# Designing a minibinder against a Sphingomonas acyl-CoA thioesterase

The binder covers an exposed β-strand edge on this acyl-CoA thioesterase from Sphingomonas, along with neighboring strands and a short loop. Its own first strand extends the target's sheet, while a loop and a helix rest alongside. Nothing here is measured: every structure and outcome is predicted.

Target sequence: MIATAASPGAQQDDEGYLLTGLGVIHPWLCDAMGHLTTRFYTAFFDDASWHLFAELGYVEATARAEGWGWADVVTTTEYKGEIGAGGLIRVKSRIIAIGNSSLAAEHLLCERSSGAVCARMEAKTVCFDLVARRSRPLPDSIRAAATGMLPAAAA

Starting binder, 67 residues: SRTIRTIMMTLDPENPGKPLIDYDDDEELEEYLAEIEEAKESDDPNIELYSYIDEDGNLVYIITEYN

A model of the two together, with the target as the first chain:
Amino acid sequence: MIATAASPGAQQDDEGYLLTGLGVIHPWLCDAMGHLTTRFYTAFFDDASWHLFAELGYVEATARAEGWGWADVVTTTEYKGEIGAGGLIRVKSRIIAIGNSSLAAEHLLCERSSGAVCARMEAKTVCFDLVARRSRPLPDSIRAAATGMLPAAAA
Amino acid sequence: SRTIRTIMMTLDPENPGKPLIDYDDDEELEEYLAEIEEAKESDDPNIELYSYIDEDGNLVYIITEYN
């Protein structure tokens, strides 16, 4: 069965979020108290970041061949609530700011049934010249795609 | 609940004290540096500061606030 809703990473919701992750909180992702551990929150957010950047047109192999990549310069993760074994989660992501060489993104890890935000991560990521080891301007195509993703209120 | 804030600075060895990564907003950079200094000087038991040099030579600060 094929449904348009099953391809959610291409559509933004009313607040500008893309669906960037789905997860099952298996017991082996949890500590002895049965709660998702910090390392696996991080893993879900890292995966979501890759999916968000793919929606901007980022292709890692192409960028590497062209000599640029990304460097996370500031991340802020707020752990708002525990989630236990057997839980189902969604991660949703959006671009919240665009600089000359940087993007700021927000990721929400949410419990599927209630929509409750269990963790929030904001990341500022800089486009980085791998040869010169310096920041560089965003590629034009990335800037255009990111601009098109901004929530209408931020534009 | 808690908040973990990671601030990474790529240092230029020929310009000590100036990161290689160019922040788009000087006020933003000053806010990060002030936040780090406040955490260094804090005796609040709910605020922890940790720092290290990563494999690429970046200076990384991790500030944890417990609620």

Edits always affect the binder. Each variant is built from and compared with the reference, the best design so far.

## Arg5Ser, Leu20Phe, Tyr32Phe

Problem: Arg5 hydrogen-bonds to target Thr76, Leu20 grazes target Arg133 through Ser135, and Tyr32 rests on target Val74. Do these edits enhance predicted binding?

Solution: No, it is essentially unaltered. Ser5 and Phe32 preserve their contacts, suggesting that neither arginine's length nor tyrosine's hydroxyl is essential here. Phe20 settles against target Arg133.

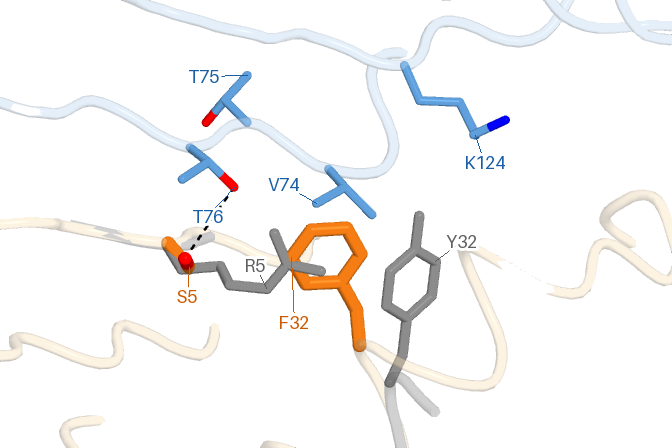
Arg5Ser and Tyr32Phe near target Val74, Thr76 and Lys124, with old side chains gray, new ones orange and target residues blue. Each close-up shows one of several predicted models, with close polar atoms joined by dashes; the text follows the consensus of the predictions, so the two can differ.

## Tyr23Phe, Glu65Thr

Problem: Tyr23 lies against target Val73; Glu65 has no lasting target contact. Rate these edits as positive, negative or null for predicted affinity.

Solution: Positive, most likely, and this becomes the reference. Phe23 still meets Val73 and Thr65 finds no partner, so the contacts leave the gain unexplained.

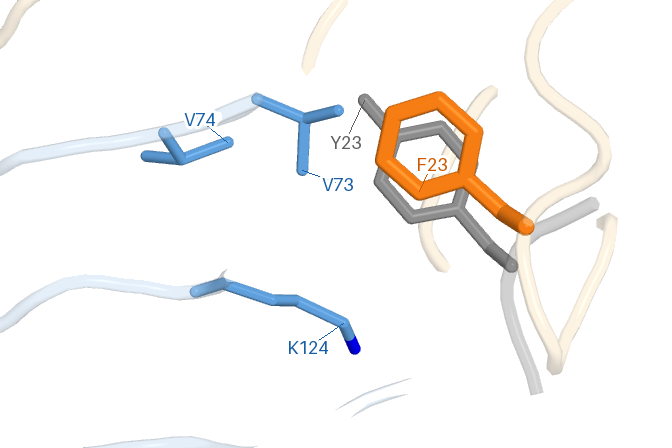
Tyr23Phe beside target Val73, Val74 and Lys124.

## Ser1Phe, Thr3Lys, Ile21Tyr

Problem: Ser1 and Thr3 only brush the target, while Ile21 contacts target Val73 and Val126. Is this variant a poorer predicted binder than the reference?

Solution: Yes, poorer. Phe1 gains target Tyr79 and Tyr21 adds target Ala71 and Phe128, but binder Arg5 loses target Val74. The bulkier side chains may disturb the fit despite touching more.

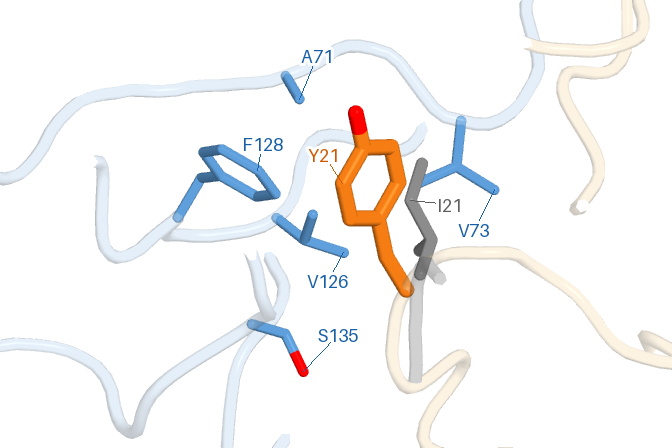
Ile21Tyr among target Ala71, Val73, Val126 and Phe128.

## Arg2Asn, Ile4Leu, Met8Phe

Problem: Arg2 and Ile4 flank target Tyr79, Arg2 hydrogen-bonds to target Thr38, and Met8 pairs its backbone with target Val73. Is modelled binding enhanced?

Solution: No, diminished. Backbone pairing survives and Phe8 packs against target Asp72 and Val73, but the Thr38 bond and both side-chain contacts with Tyr79 disappear. Uncovering that ring may be costly; binder Ile7 and Ile21 also lose hydrophobic contacts.

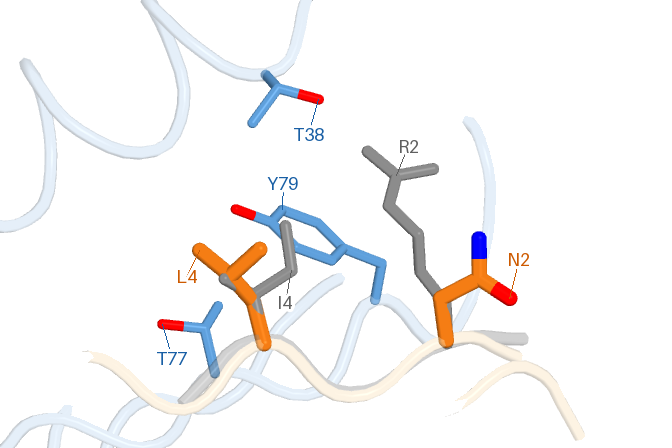
Ile4Leu and Arg2Asn near target Thr38, Thr77 and Tyr79.

## Ser1Ala, Arg2Tyr, Asp24Phe

Problem: Ser1 skims the target, Arg2 engages target Thr38 and Tyr79, and Asp24 hydrogen-bonds to target Asn100, Ser101 and Ser102. How do these edits rate for predicted affinity?

Solution: Null, most likely. Tyr2 reproduces arginine's contacts. Phe24 leaves the polar loop for target Val73 and Val74, perhaps offsetting lost hydrogen bonds with hydrophobic packing.

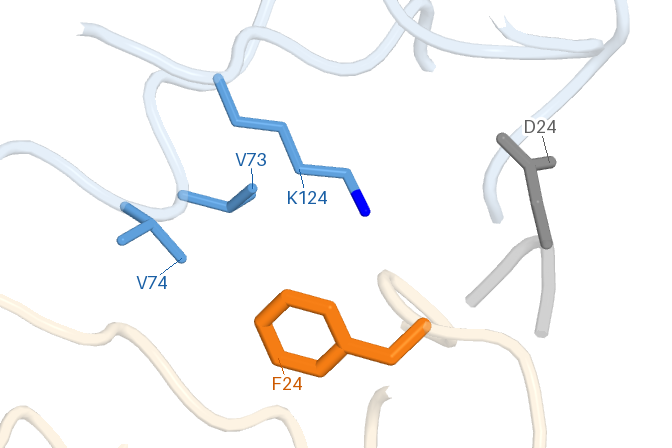
Asp24Phe near target Val73, Val74 and Lys124, with the old binder superimposed on the new pose.

## Ser1Pro, Ile7Gln

Problem: Ser1 lightly touches target Tyr79 and Lys80; Ile7 sits on target Val74. Is this variant expected to bind more poorly?

Solution: Yes, much more poorly. The strand slips by two residues: Gln7 lands on target Thr76, and binder Ile4 replaces Arg2 opposite target Tyr79. Isoleucine, hydrophobic and well suited to strands, may hold the alignment, though proline could contribute to the slip.

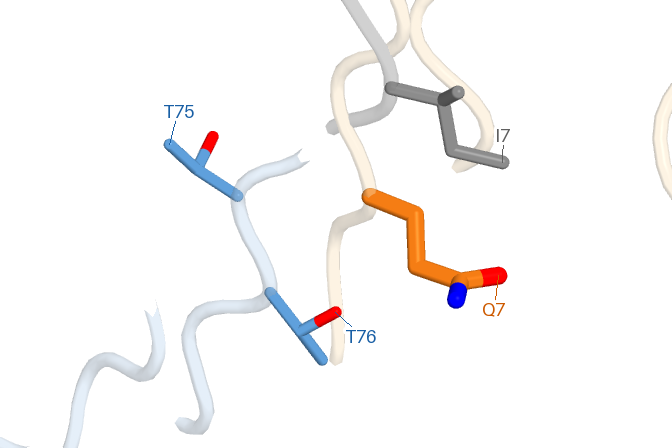
Ile7Gln near target Thr75 and Thr76, with the old binder superimposed on the new pose.

## Ile7Thr, Ile21Tyr, Asp24Asn

Problem: Ile7 covers target Val74, Ile21 meets target Val73 and Val126, and Asp24 grips the target's Gly99–Ser102 turn. Is predicted binding enhanced?

Solution: No, greatly diminished. Tyr21 spreads its contacts, Asn24 loses the hydrogen bonds, and the strand slips again, with Thr7 bonding to target Thr76. Both slipped variants have a polar residue 7, which implicates that position without isolating it.

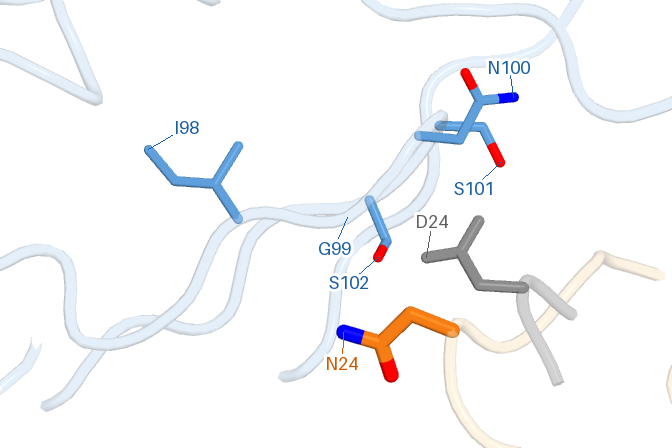
Asp24Asn beside target Ile98 through Ser102.

## Met8Gly, Ile21Ser, Asp22Glu

Problem: Met8 and Ile21 both engage target Val73, and Asp22 grazes target Ser135. Is the expected effect on affinity positive, negative or null?

Solution: Most likely strongly negative. No reliable binding arrangement emerges, so new contacts cannot be read. Flexible glycine may loosen the strand while serine removes hydrophobic surface.

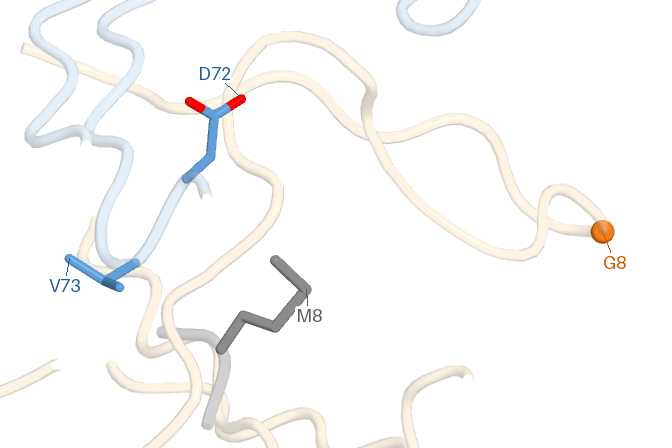
Met8Gly near target Asp72 and Val73, with the variant superimposed on the earlier pose.

## Thr3Tyr, Asp22Gln, Asp24Leu

Problem: Thr3 brushes target Thr76 through Glu78, Asp22 skims target Ser135, and Asp24 holds the target's Gly99–Ser102 turn. Is this a poorer predicted binder?

Solution: Yes, far poorer. The binder shifts, Tyr3 meets target Glu78, Gln22 loses contact, and Leu24 moves to target Val73. Since the Phe24 variant tolerates leaving the turn, that loss alone seems an insufficient explanation.

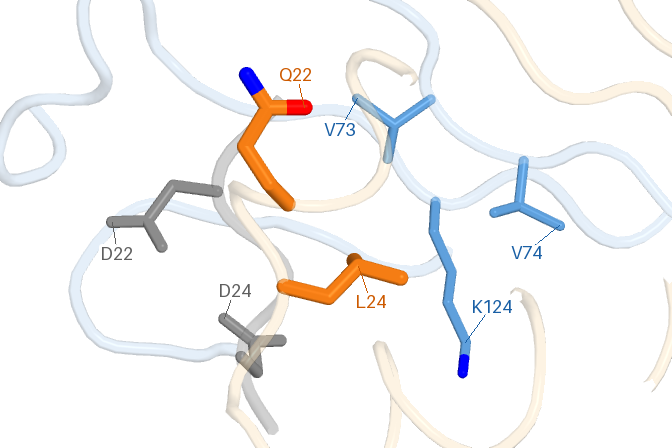
Asp24Leu and Asp22Gln with target Val73, Val74 and Lys124, the old binder superimposed on the new pose.

## Arg5Lys, Lys18Glu, Leu20Val

Problem: Arg5 contacts target Val74 and Thr76, Lys18 has no stable target partner, and Leu20 grazes target Arg133 and Arg134. Is computed binding enhanced?

Solution: No, essentially unaltered. Lys5 trades a hydrogen bond for packing on Thr76, while Glu18 and Val20 make no lasting contact. Binder Asp22 gains bonds to target Ser135 and Ile21 loses target Val126, changes that may cancel.

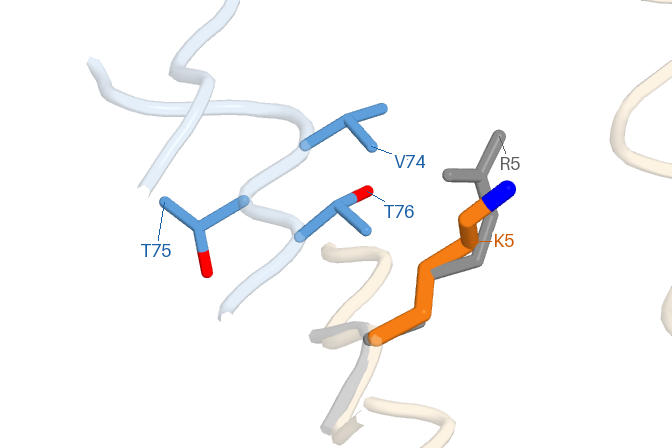
Arg5Lys over target Val74, Thr75 and Thr76.

## Arg5Lys, Ile21Gln, Glu28Met

Problem: Arg5 contacts target Val74 and Thr76, Ile21 covers target Val73 and Val126, and Glu28 forms a salt bridge with target Lys124. How does predicted affinity respond?

Solution: Negatively, most likely. Lys5 keeps only Val74, Gln21 places a polar amide against the valines, and Met28 hardly reaches Lys124. The previous variant tolerates lysine, making the other two edits likelier causes.

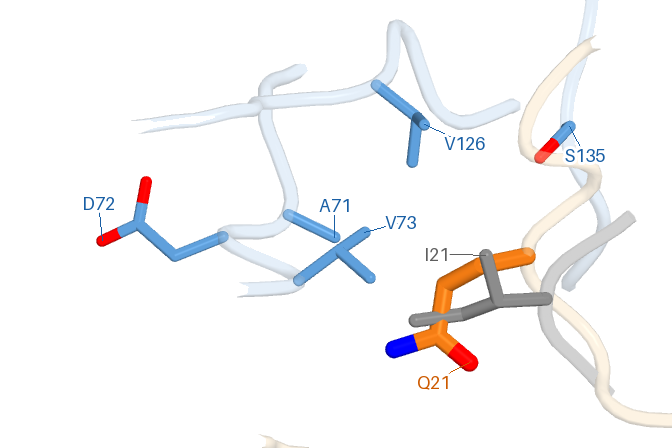
Ile21Gln near target Ala71, Val73 and Val126.

## Arg2Lys, Ile4Val, Arg5Lys

Problem: Arg2 and Ile4 flank target Tyr79, Arg2 bonds to target Thr38, and Arg5 spans target Val74 and Thr76. Is this variant predicted to bind more poorly?

Solution: No, it is a better binder in the model and becomes the reference. The Thr38 bond goes, but Lys2 and Val4 still cover Tyr79, and Lys5 lies across Val74 and Thr76. Binder Leu20 gains backbone pairing with target Ser135, and Ile21 reaches target Ala71 and Phe128. Slightly smaller side chains may let the binder seat better.

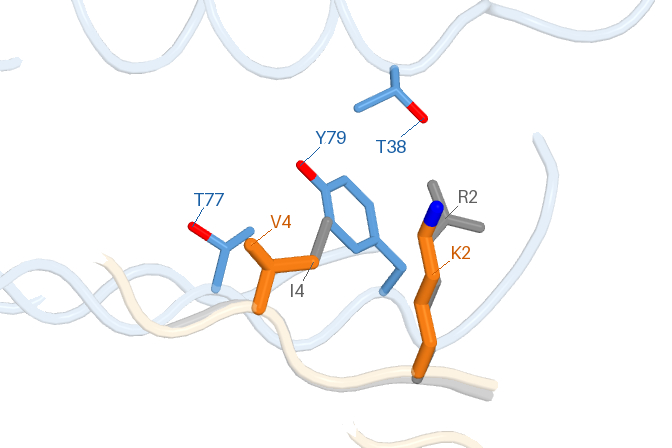
Arg2Lys and Ile4Val near target Thr38, Thr77 and Tyr79.

## Met9Leu, Leu11Ile, Leu29Val

Problem: None of these binder residues touches the target consistently. Do the edits enhance predicted binding?

Solution: No, it is diminished. The replacements also stay clear of the target, yet binder Leu20 and Asp22 lose backbone hydrogen bonds to target Ser135. Altered internal packing may reposition their loop.

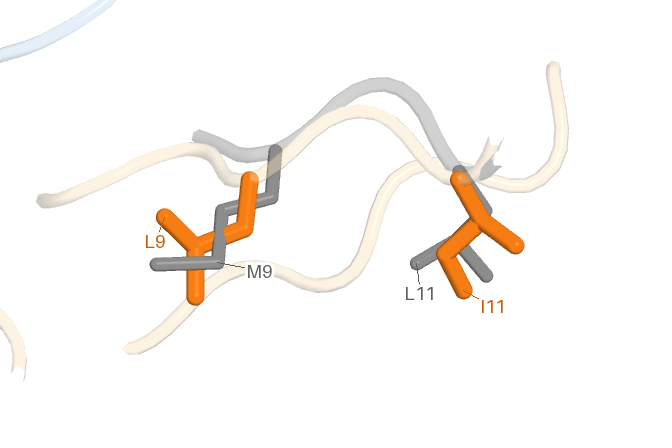
Met9Leu and Leu11Ile, with no target residue close enough to draw.

## Leu11Ile, Leu20Tyr, Leu29Val

Problem: Leu11 and Leu29 lack lasting target contacts; Leu20 rests on target Arg134 and pairs with the backbone of target Ser135. Rate the edits for predicted affinity.

Solution: Most likely strongly positive, giving a new reference. None of the new side chains holds the target, and binder Ile21 loses contacts. However, binder Asp22 engages Ser135 more closely and Phe23 gains target Ser102, suggesting a reseated loop. Compared with the previous variant, the advantage comes from adding Tyr20, keeping Met9, or both.

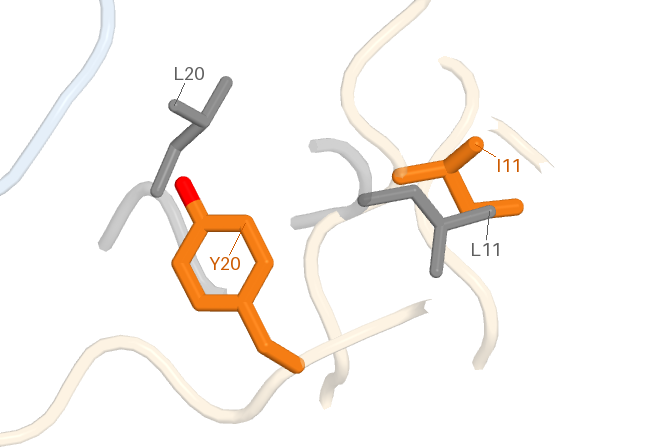
Leu20Tyr and Leu11Ile, with the old binder superimposed on the new pose and no target residue near enough to draw.

## Asp22Ser, Tyr32His

Problem: Asp22 hydrogen-bonds to target Ser135; Tyr32 covers target Val74 and bonds to target Lys124. Is this a poorer predicted binder?

Solution: Yes, far poorer. Both residues lose their hydrogen bonds, though His32 keeps Val74, and binder Asp24 loosens its grip. Serine may be too short and lacks aspartate's charge, but the two edits are not separated.

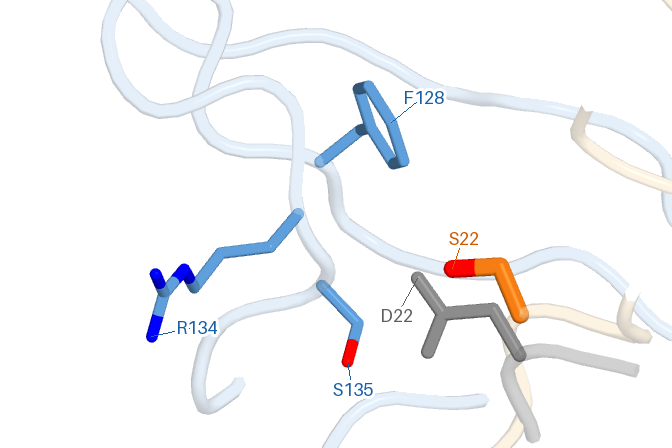
Asp22Ser near target Phe128, Arg134 and Ser135.

## Lys5Leu, Phe23Tyr

Problem: Lys5 spans target Val74 and Thr76; Phe23 nestles among target Val73, Ser102, Lys124 and Val126. Is modelled binding enhanced?

Solution: No, essentially unaltered. Leu5 only skims the strand, while Tyr23 keeps phenylalanine's partners. Either ring appears to fit, which cautions against crediting the earlier gain to hydroxyl removal alone.

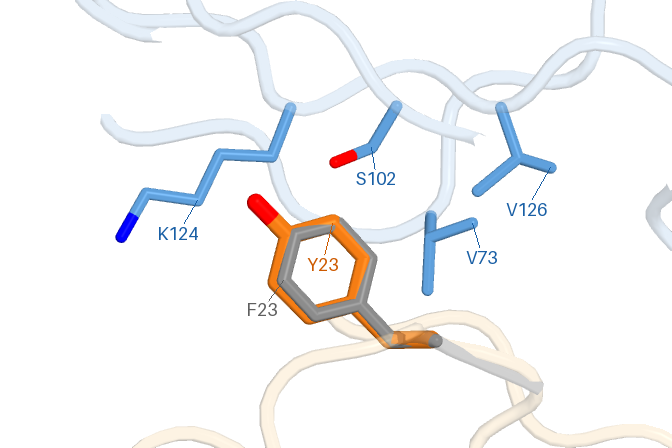
Phe23Tyr among target Val73, Ser102, Lys124 and Val126.

## Thr3Ser, Glu28Leu, Tyr32Phe

Problem: Thr3 brushes the target strand, Glu28 and Tyr32 make polar bonds to target Lys124, and Tyr32 covers target Val74. How do these edits rate for expected affinity?

Solution: Null, most likely. Ser3 remains peripheral, while Leu28 and Phe32 pack against Lys124. Contact with lysine's hydrocarbon stem may replace the polar bonds.

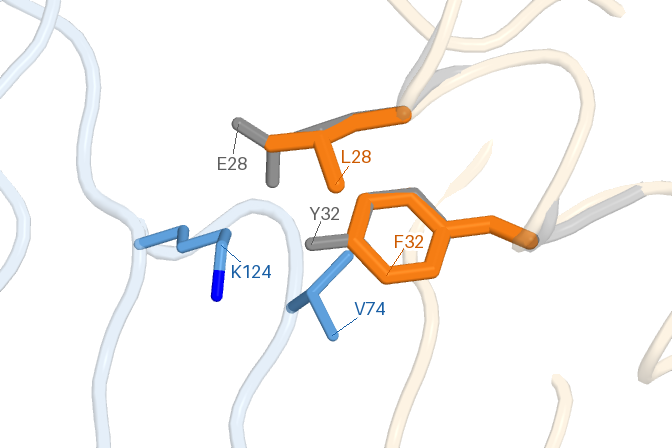
Tyr32Phe and Glu28Leu beside target Val74 and Lys124.

## Lys2Tyr, Val4Ile, Tyr32Asn

Problem: Lys2 and Val4 cover target Tyr79; Tyr32 contacts target Val74 and Lys124. Is this variant predicted to bind more poorly?

Solution: No, equivalently. Tyr2 and Ile4 retain Tyr79, and Tyr2 bonds to target Thr38. Asn32 keeps Val74 but loses Lys124. That hydrogen bond therefore seems dispensable, pointing to Asp22Ser as the likelier cause of the earlier large drop.

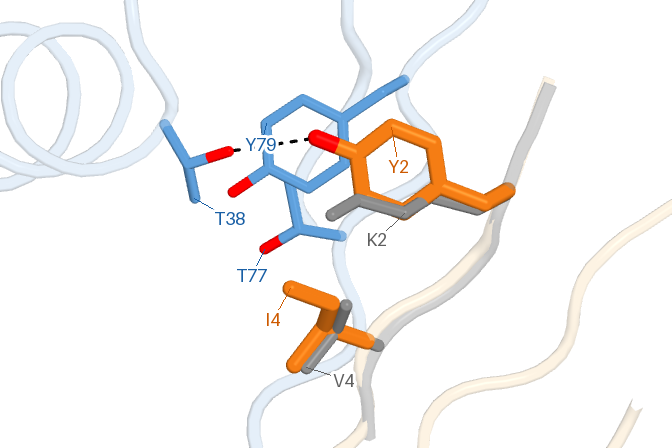
Lys2Tyr and Val4Ile near target Thr38, Thr77 and Tyr79.

## The resulting design

The best design carries Arg2Lys, Ile4Val, Arg5Lys, Leu11Ile, Leu20Tyr, Tyr23Phe, Leu29Val and Glu65Thr. It is predicted to bind far better than the start, with a confidently modelled interface.

Final sequence: SKTVKTIMMTIDPENPGKPYIDFDDDEEVEEYLAEIEEAKESDDPNIELYSYIDEDGNLVYIITTYN

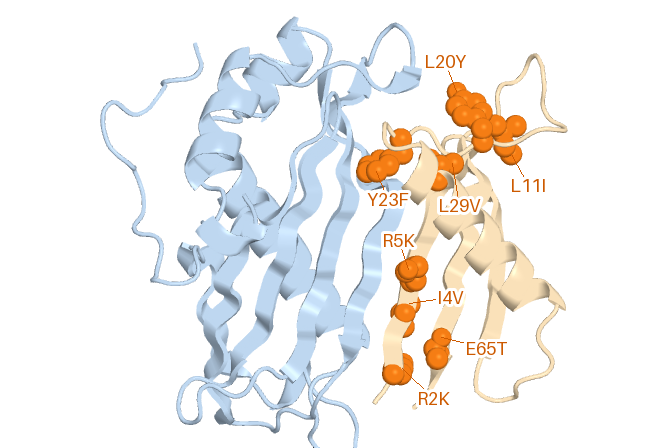
The final complex, with the target pale blue, the binder pale orange and side chains that differ from the start as orange spheres.

## What this target wants

The predictions favor a strand whose residues 2, 4, 6 and 8 pair with the backbones of target Tyr79, Thr77, Thr75 and Val73. They favor lysine, arginine or tyrosine at binder position 2 and valine or isoleucine at 4 to cover Tyr79, with isoleucine at 7 over target Val74.

In the binder's loop, they favor Asp22 against target Ser135, an aromatic residue 23 over target Val73 and Val126, and Asp24 at the target's Gly99–Ser102 turn, although phenylalanine there is tolerated in one variant. Binder positions 5, 28 and 32 accept varied chemistry, and positions outside the interface can matter too.

The predictions disfavor variants with a polar residue 7, glycine at 8, or replacements for Ile21 or Asp22. Each of these edits comes with others, so the warnings remain inferences.